The target is a DUF58 domain-containing protein from Vibrio, possibly just one domain of it.

Target sequence: TGKAHTKLFAEDKEQAVILYLDLSSSLHFGSKYVLKSVQLAHFASVLIWLTLAKKDRIGAVIDDGHQCLEFRPSSLQRQGLRILNAIVDIHNAQVTRTASNDTRTLPYAQVLETLHTLTPKGSELIMLSDFAHVTPTELAQLRRLKQHNSVRAVQFYDPLERGETDFRGQVKASDGLHSQWFNFGSKGQRRELESHFTQHQETIKQQCHSIAIPFNTLVQV

Starting minibinder: MEEKEIEFIIARSELKKFLAYLAEAYQKAKNGDREDILKALLKAFKEFYSGEDAEEVKEILEDIFD

Co-folded model of the target and the binder:
């Protein structure tokens, strides 16, 4: 009984999985096979297909450092393809054009407001980023989203950022606001970069734990 | 800078190829159960990543989708 009136009952609610995809300039870095942005995109693709396989809705907010591109939750396979096509387009544009436009102009508060508006209550929100541009105070604002949703964070980083490399050339490093060339032949400069990264990563991890957000890291080995 | 530009070009090319490969793996397995689909996607992932990297991804996915 009631099968003929599925629209009237609306009892089968599909859960929404919302991906935040940080494809800003700091993610276009890599000392191994792939850039952080490529690894992030690959992981996101697996998430998209598994979400659709569960017959759940997939949505996304893509942050290119300057604006958010929004994809409303949908269980149709073509929404997954649209998100993936957008990831490719943004990645290609960032790789070919971004040296002069690498400074972020999109405030994190606007990212959070966009996510809040897009995310249905009871959703799974997965934050995919290197979190290089995010302060602990800004990250704490995820508590508002956690009130009505599950929230997870996955950080992508490169082994070079933790000093896990034999590379000794020069690399341009950025915290999202400033860029500076580092000489990896200099032991002092390697220690400074590694220390800053490790301290920031630990701070972000502790902030996530304090608001009960699972924090995972992915690095290419 | 020229070696970094070459690496970016290679990584860009692998992005599109890998995404298409994952989509194909999904399409071939989509009529199976969720375990079959996960297995197909992870198998495709292992074509481009080390076993250690793929195992880390598997652990995160299992935590998310449990």
């Amino acid at each position: 009984t009631g099968k003929a009136h599925t629209k009237l009952f609306a009892e089968d609610k599909e859960q929404a999985v919302i991906l935040y995809l940080d494809l800003s300039s700091s993610l276009h870095f890599g000392s191994k096979y792939v850039l952080k942005s490529v690894q992030l995109a690959h992981f996101a693709s697996v998430l998209i297909w598994l979400t659709l396989a569960k017959k759940d809705r997939i949505g996304a907010v893509i942050d290119d450092g300057h604006q958010c591109l929004e994809f409303r939750p949908s269980s149709l396979q073509r929404q997954g393809l649209r998100i993936l096509n957008a990831i490719v387009d943004i990645h290609n544009a960032q790789v070919t054009r971004t040296a002069s436009n690498d400074t972020r102009t999109l405030p994190y508060a606007q990212v959070l407001e966009t996510l809040h508006t897009l995310t249905p209550k009871g959703s799974e929100l997965i934050m995919l980023s290197d979190f290089a541009h995010v302060t602990p105070t800004e990250l704490a604002q995820l508590r508002r989203l956690k009130q009505h949703n599950s929230v997870r964070a996955v950080q992508f980083y490169d082994p070079l950022e933790r000093g896990e490399t034999d590379f000794r050339g020069q690399v341009k490093a950025s915290d999202g606001l400033h860029s500076q060339w580092f000489n990896f032949g200099s032991k002092g400069q390697r220690r400074e970069l590694e220390s800053h990264f490790t301290q920031h990563q630990e701070t972000i991890k502790q902030q996530c734990h304090s608001i009960a957000i699972p924090f995972n890291t992915l690095v290419q080995v | 800078m020229e070696e970094k530009e070459i690496e970016f070009i290679i990584a860009r090319s692998e992005l599109k190829k890998f995404l298409a490969y994952l989509a194909e793996a999904y399409q071939k397995a989509k009529n199976g159960d969720r375990e079959d689909i996960l297995k197909a996607l992870l198998k495709a992932f292992k074509e481009f990543y080390s076993g250690e990297d793929a195992e880390e991804v598997k652990e995160i996915l299992e935590d998310i989708f449990d």

All structures and effects here were computed, by comparing predicted interfaces, and none was measured.

With R12Q/E14R/L38M/V57A, the first candidate was predicted to bind more avidly than the start. On binder helix 1, Q12 gave up arginine's packing against target H91 but hydrogen bonded to target N92. E14 had hardly reached the target, whereas R14 lay against target Y33 and V34 and bonded to the Y33 backbone. M38 on helix 2 still met target L50, and A57 on helix 3 still met target F43 and L218. The new helix 1 contacts seem the likeliest source of the gain, though no change was tested alone. This became the working design.

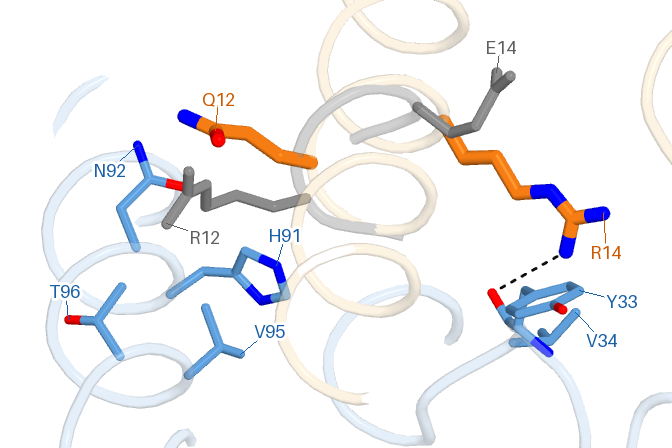
R12Q and E14R near target Y33, V34, H91 and N92, with old side chains in gray, new ones in orange and target residues in blue. In every panel, a dashed line is a polar contact in that particular model; the description keeps to bonds found in a majority of the models.

When introduced into that binder, A23L/D66S improved predicted binding. Alanine 23, on helix 1, had touched only target W49, while leucine also reached target L81, plausibly burying more of a hydrophobic patch. Position 66, at the binder's tail, had no lasting contact as either residue. Both changes were kept.

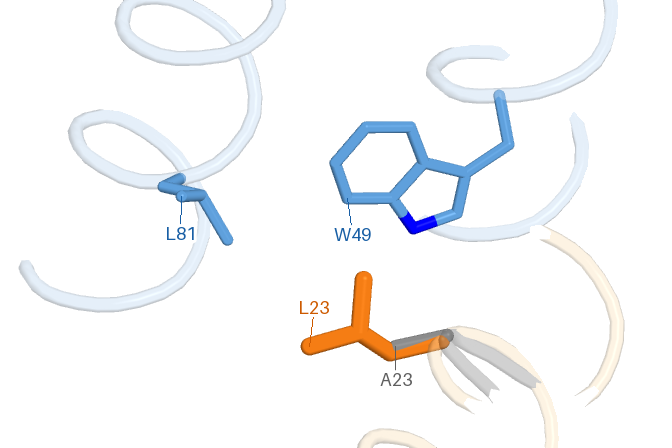
A23L beside target W49 and L81.

Swapping in A11S/L19N/L22V gave a far weaker binder in the model. All three sit on helix 1. A11 had rested on target L35, and the more polar serine only grazed that area. The shorter V22 held on to target V46 and W49 but lost S45, while position 19 was marginal as either leucine or asparagine. Binder E7 and I10 also came off target Y33. Thinner packing along the helix may explain the drop, and the candidate was discarded.

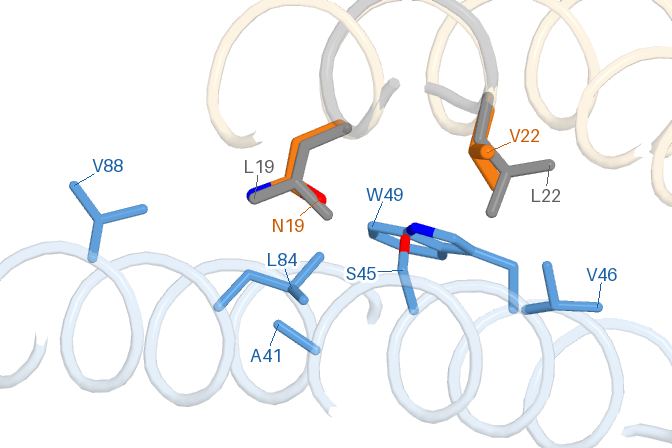
L22V and L19N near target S45, V46, W49, L84 and V88.

When A11S/Y49E was applied, the modelled interaction weakened greatly. S11 had no stable partner in place of target L35. On helix 2, E49 preserved the tyrosine's hydrogen bond to target H42 but not its ring packing. Binder E7 and I10 again left target Y33. Two poor candidates now shared A11S and that same loss, which cast suspicion on the serine without isolating it. Neither change was kept.

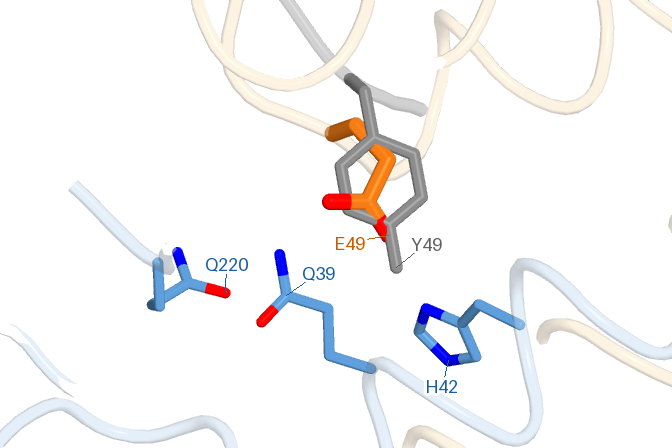
Y49E near target Q39, H42 and Q220.

E7L/E56F/L61A in the binder weakened predicted binding severely. L7, early in helix 1, added target L35 to its contact with Y33, and F56 on helix 3 lay on target L218 as the glutamate had. The conspicuous loss was at binder L61, which had nestled among target F43, V46, L47 and L50. Alanine scarcely reached L50, probably leaving a hydrophobic hollow unfilled, and binder A57 and I60 lost target L218 too. The working design stayed as it was.

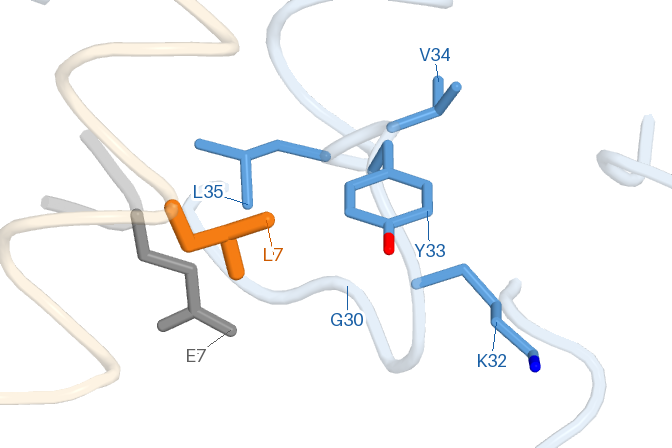
E7L beside target K32, Y33 and L35.

With R34L/D53S/D63E, the binder was expected to hold the target more tightly. R34 on helix 2 had sat against target K54 and K55, positive charge beside positive charge. Leucine packed on target A53 and K54, presumably without that repulsion. On helix 3, S53 added hydrogen bonds to target Q39 and the V219 backbone, and E63 maintained the aspartate's salt bridge to target R152. Charge relief and new hydrogen bonds could both have helped, and all three changes were carried forward.

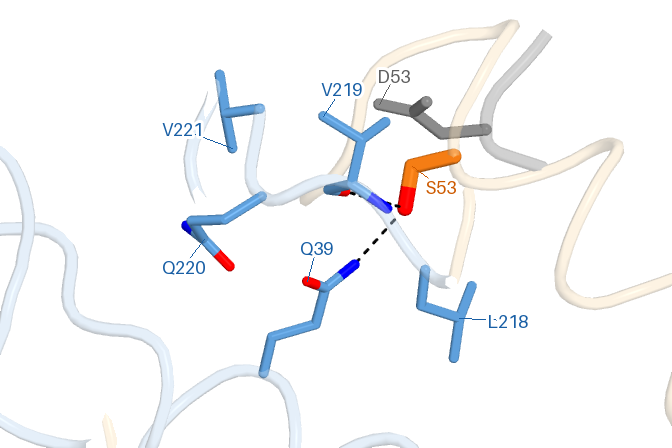
D53S near target Q39 and V219.

Introducing L34F/I60W had essentially no effect on predicted binding. F34 extended to target L50. W60, on helix 3, kept target F43 and V154, reached I126 and R152 and hydrogen bonded to N216, but let go of L218. Binder helix 1 gained some contacts and shed others. These sites apparently had room for aromatic rings, with no net benefit from the pair, so L34 and I60 stayed.

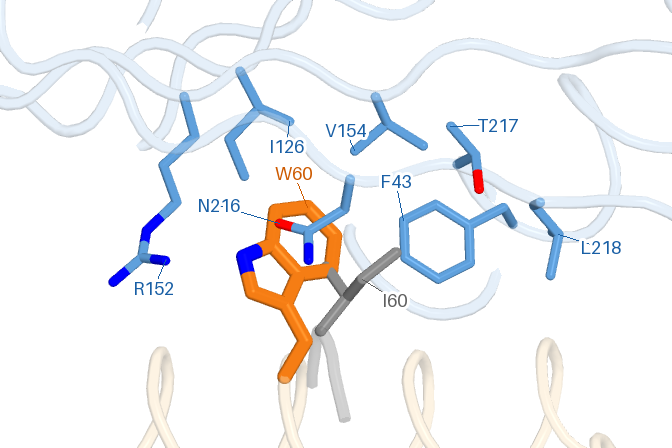
I60W among target F43, I126, R152, V154, N216 and L218.

Swapping in R14S/L23A/Y49F/I60A left a much weaker predicted binder. Each change trimmed a side chain. S14 lost what had become only a glancing contact, and A23 still touched target W49. F49 packed on target Q39 and H42 but lacked the hydroxyl that had bonded to H42, and A60 no longer reached target V154 or L218. The lost hydrogen bond and reduced helix 3 packing are both reasonable suspects. None of the four was kept.

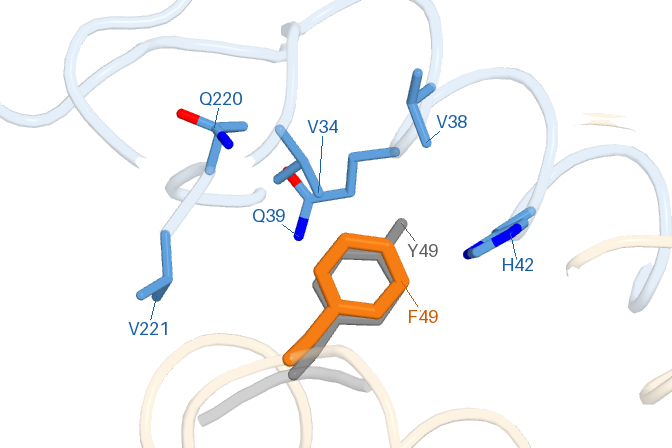
Y49F beside target Q39 and H42.

When F8S/L23I/E56R/E63D was applied, the computed interaction weakened. On helix 1, F8 had covered target N92, V95 and T96, a surface that serine merely brushed. E56 had hydrogen bonded to target T217 and the V219 backbone while packing on L218. Arginine made neither bond, as might be expected when an acceptor is replaced by a donor. I23 and D63 retained their partners, target W49 and R152, so positions 8 and 56 looked more responsible. This candidate was set aside.

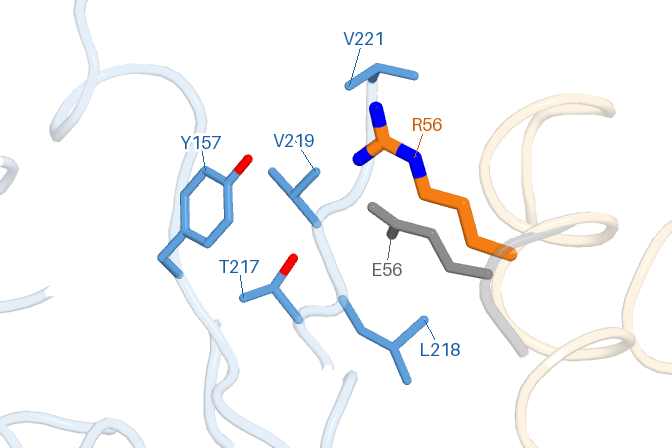
E56R near target T217, L218 and V219.

L41Y/E56W/F65K in the binder cut predicted binding drastically. The model could not place this candidate reliably, so there were no new contacts to interpret. Before, L41 on helix 2 had packed against target V46, W49 and L50, and F65 on helix 3 against target L47, L50 and T51. A bulky tyrosine and a charged lysine could each suit that largely nonpolar surface poorly, and tryptophan could not reproduce the carboxylate of E56. The working design was unchanged.

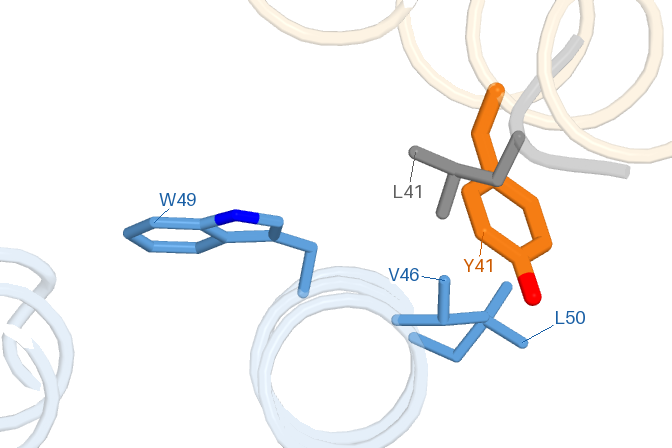
L41Y laid onto the earlier design's pose, beside target V46, W49 and L50.

With Y26M/E56F, the binder was predicted to bind far less avidly. M26 on helix 1 still met target W49, though without an aromatic ring. F56 lost the hydrogen bonds to target T217 and V219 and hardly touched L218, and binder L19 and L22 slipped off target H42. Every candidate replacing E56 had fared badly, suggesting that the glutamate suits this edge of the target's strand, although it was never changed alone. Y26 and E56 both stayed.

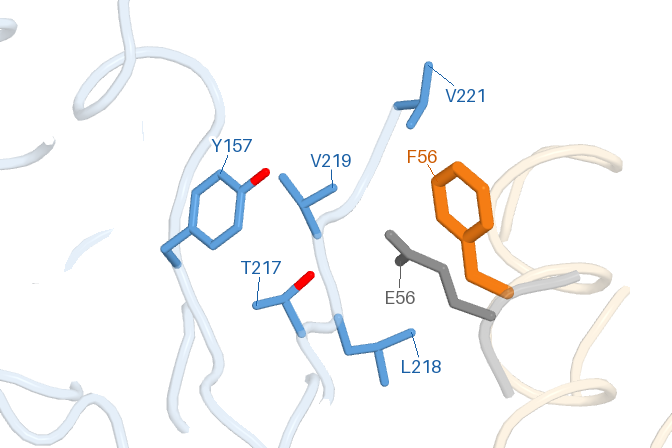
E56F near target T217, L218 and V219.

When introduced together, E7Y/R14L/L15M/F45H greatly impaired modelled binding. Y7 traded a salt bridge with target K32 for hydrogen bonds to the backbone of G30 and K32. L14 packed on target Y33, and M15 added target A41 and I87 to the leucine's V38, V88 and H91. On helix 2, the more polar H45 touched target V46 in place of the phenylalanine's H42 and F43. Losing that aromatic packing or the salt bridge may have mattered, but with so much gained, the contacts don't account well for the size of the drop. The set was rejected.

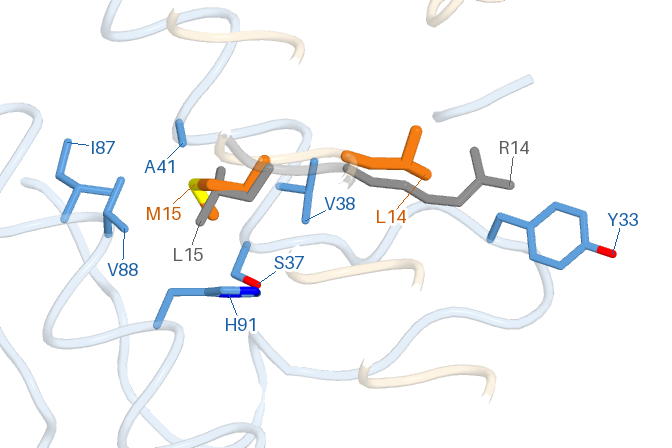
L15M and R14L near target Y33, V38, A41, I87, V88 and H91.

Swapping in L19N/Y49E produced a stronger predicted binder. N19 touched target L84, where leucine had touched H42. E49 gave up ring packing on target H42 but hydrogen bonded to both Q39 and H42, which a carboxylate is well shaped to do. Binder K4 and F8 also picked up target H28.

Both changes had appeared in poor candidates, each time alongside A11S and before R34L/D53S/D63E, and E49 had then bonded only to H42. Either the serine was the real liability or these changes depended on their surroundings. The pair joined the working design.

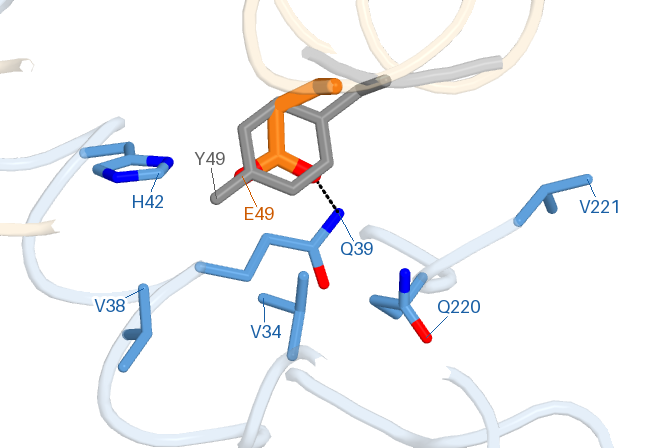
Y49E near target V38, Q39 and H42.

When Q12A/R14Y was applied, predicted binding fell steeply and the binder shifted on the target. A12 could not make the glutamine's hydrogen bond to target N92. R14 had been lying along target V34, V38 and H42, whereas tyrosine only skimmed H42. Binder K4 lost target H28, and F8 lost target H91 and Q94. This suggests that one or both original residues helped hold helix 1 in register, and both were retained.

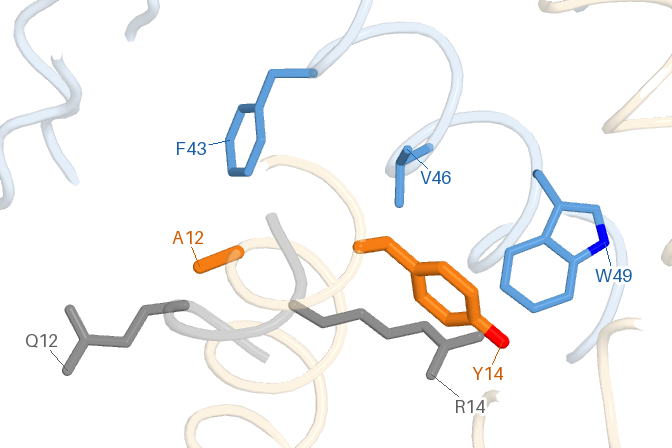
R14Y and Q12A, with the old binder laid onto the new pose, near target F43, V46 and W49.

F18I/E49Y in the binder sharply weakened the computed interaction. On helix 1, F18 had spanned target H42 and S45, but isoleucine reached only H42. The restored Y49 packed on target Q39 and H42 and bonded to the Q39 backbone, without the glutamate's bond to H42. Since tyrosine had served in earlier working designs, losing the F18 ring may have been a substantial part of the cost. The candidate was dropped.

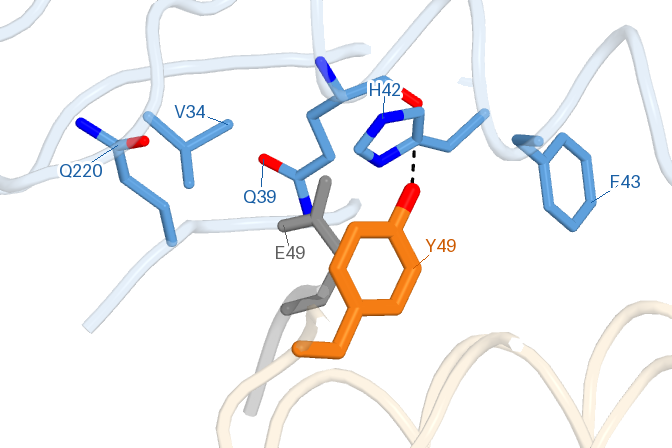
E49Y beside target Q39 and H42.

With K4A/F18Q/E52F, the binder was expected to bind much less tightly. A4 lost the lysine's hydrogen bond to the backbone of target H28. Q18, like the isoleucine, touched target H42 but not S45, and binder L22 came off target W49. On helix 3, F52 found new packing on target Q39, F43 and L218 where glutamate had made almost none, yet the set still fared poorly. A second drop involving F18 pointed toward a need for its ring, and these changes were not kept.

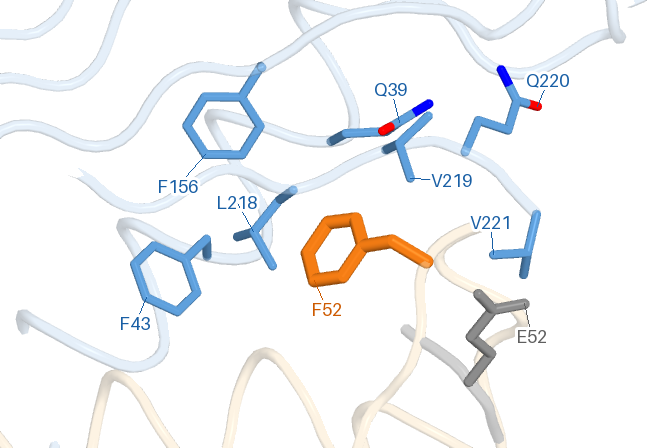
E52F, with the old binder laid onto the new pose, near target Q39, F43 and L218.

The best design overall was the one completed by L19N/Y49E, which also carried R12Q/E14R/L38M/V57A, A23L/D66S and R34L/D53S/D63E. It was predicted to bind far better than the start, with a confidently modelled interface.

Final sequence: MEEKEIEFIIAQSRLKKFNAYLLEAYQKAKNGDLEDIMKALLKAFKEFESGESAEEAKEILEEIFS

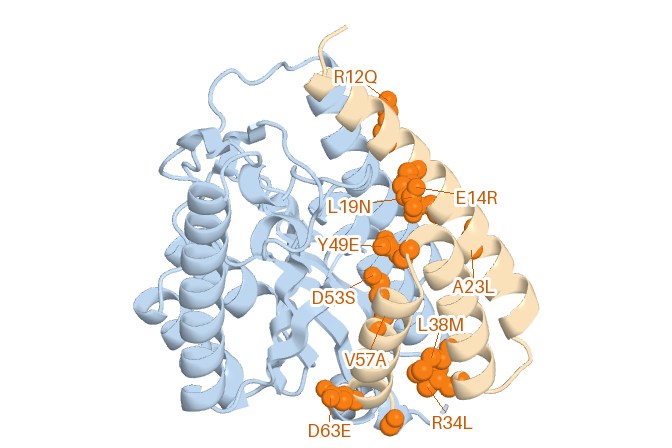
The whole final complex, with the target in pale blue, the binder in pale orange and side chains that differ from the start as orange spheres.

For this target, the predictions favor a hydrophobic cover over the helix running from V38 to A53. In the binder, that meant F18 and F45 against target H42, L22, L23 and Y26 around target W49, and M38, L41, L61 and F65 around target L50. Binder I60 and I64 extended the cover onto the target's strands, while F8 and L15 packed near target H91. Position 57 could be small, and positions 34 and 60 tolerated aromatics.

Around that core, the models favor specific polar partners on the binder: glutamine 12 for target N92, glutamate 49 for target Q39 and H42, serine 53 and glutamate 56 for the target V219 backbone, and an acid at 63 for target R152. They also lean toward arginine at 14, alanine over serine at 11, and an uncharged residue facing target K54.

They argue against shrinking binder F8, F18, L22, I60 or L61, replacing E56, or putting charge or extra bulk against the target's V46 to L50 patch. Because the changes always came in groups, these preferences are inferences, and a change that appeared in a poor candidate could still belong in a better one.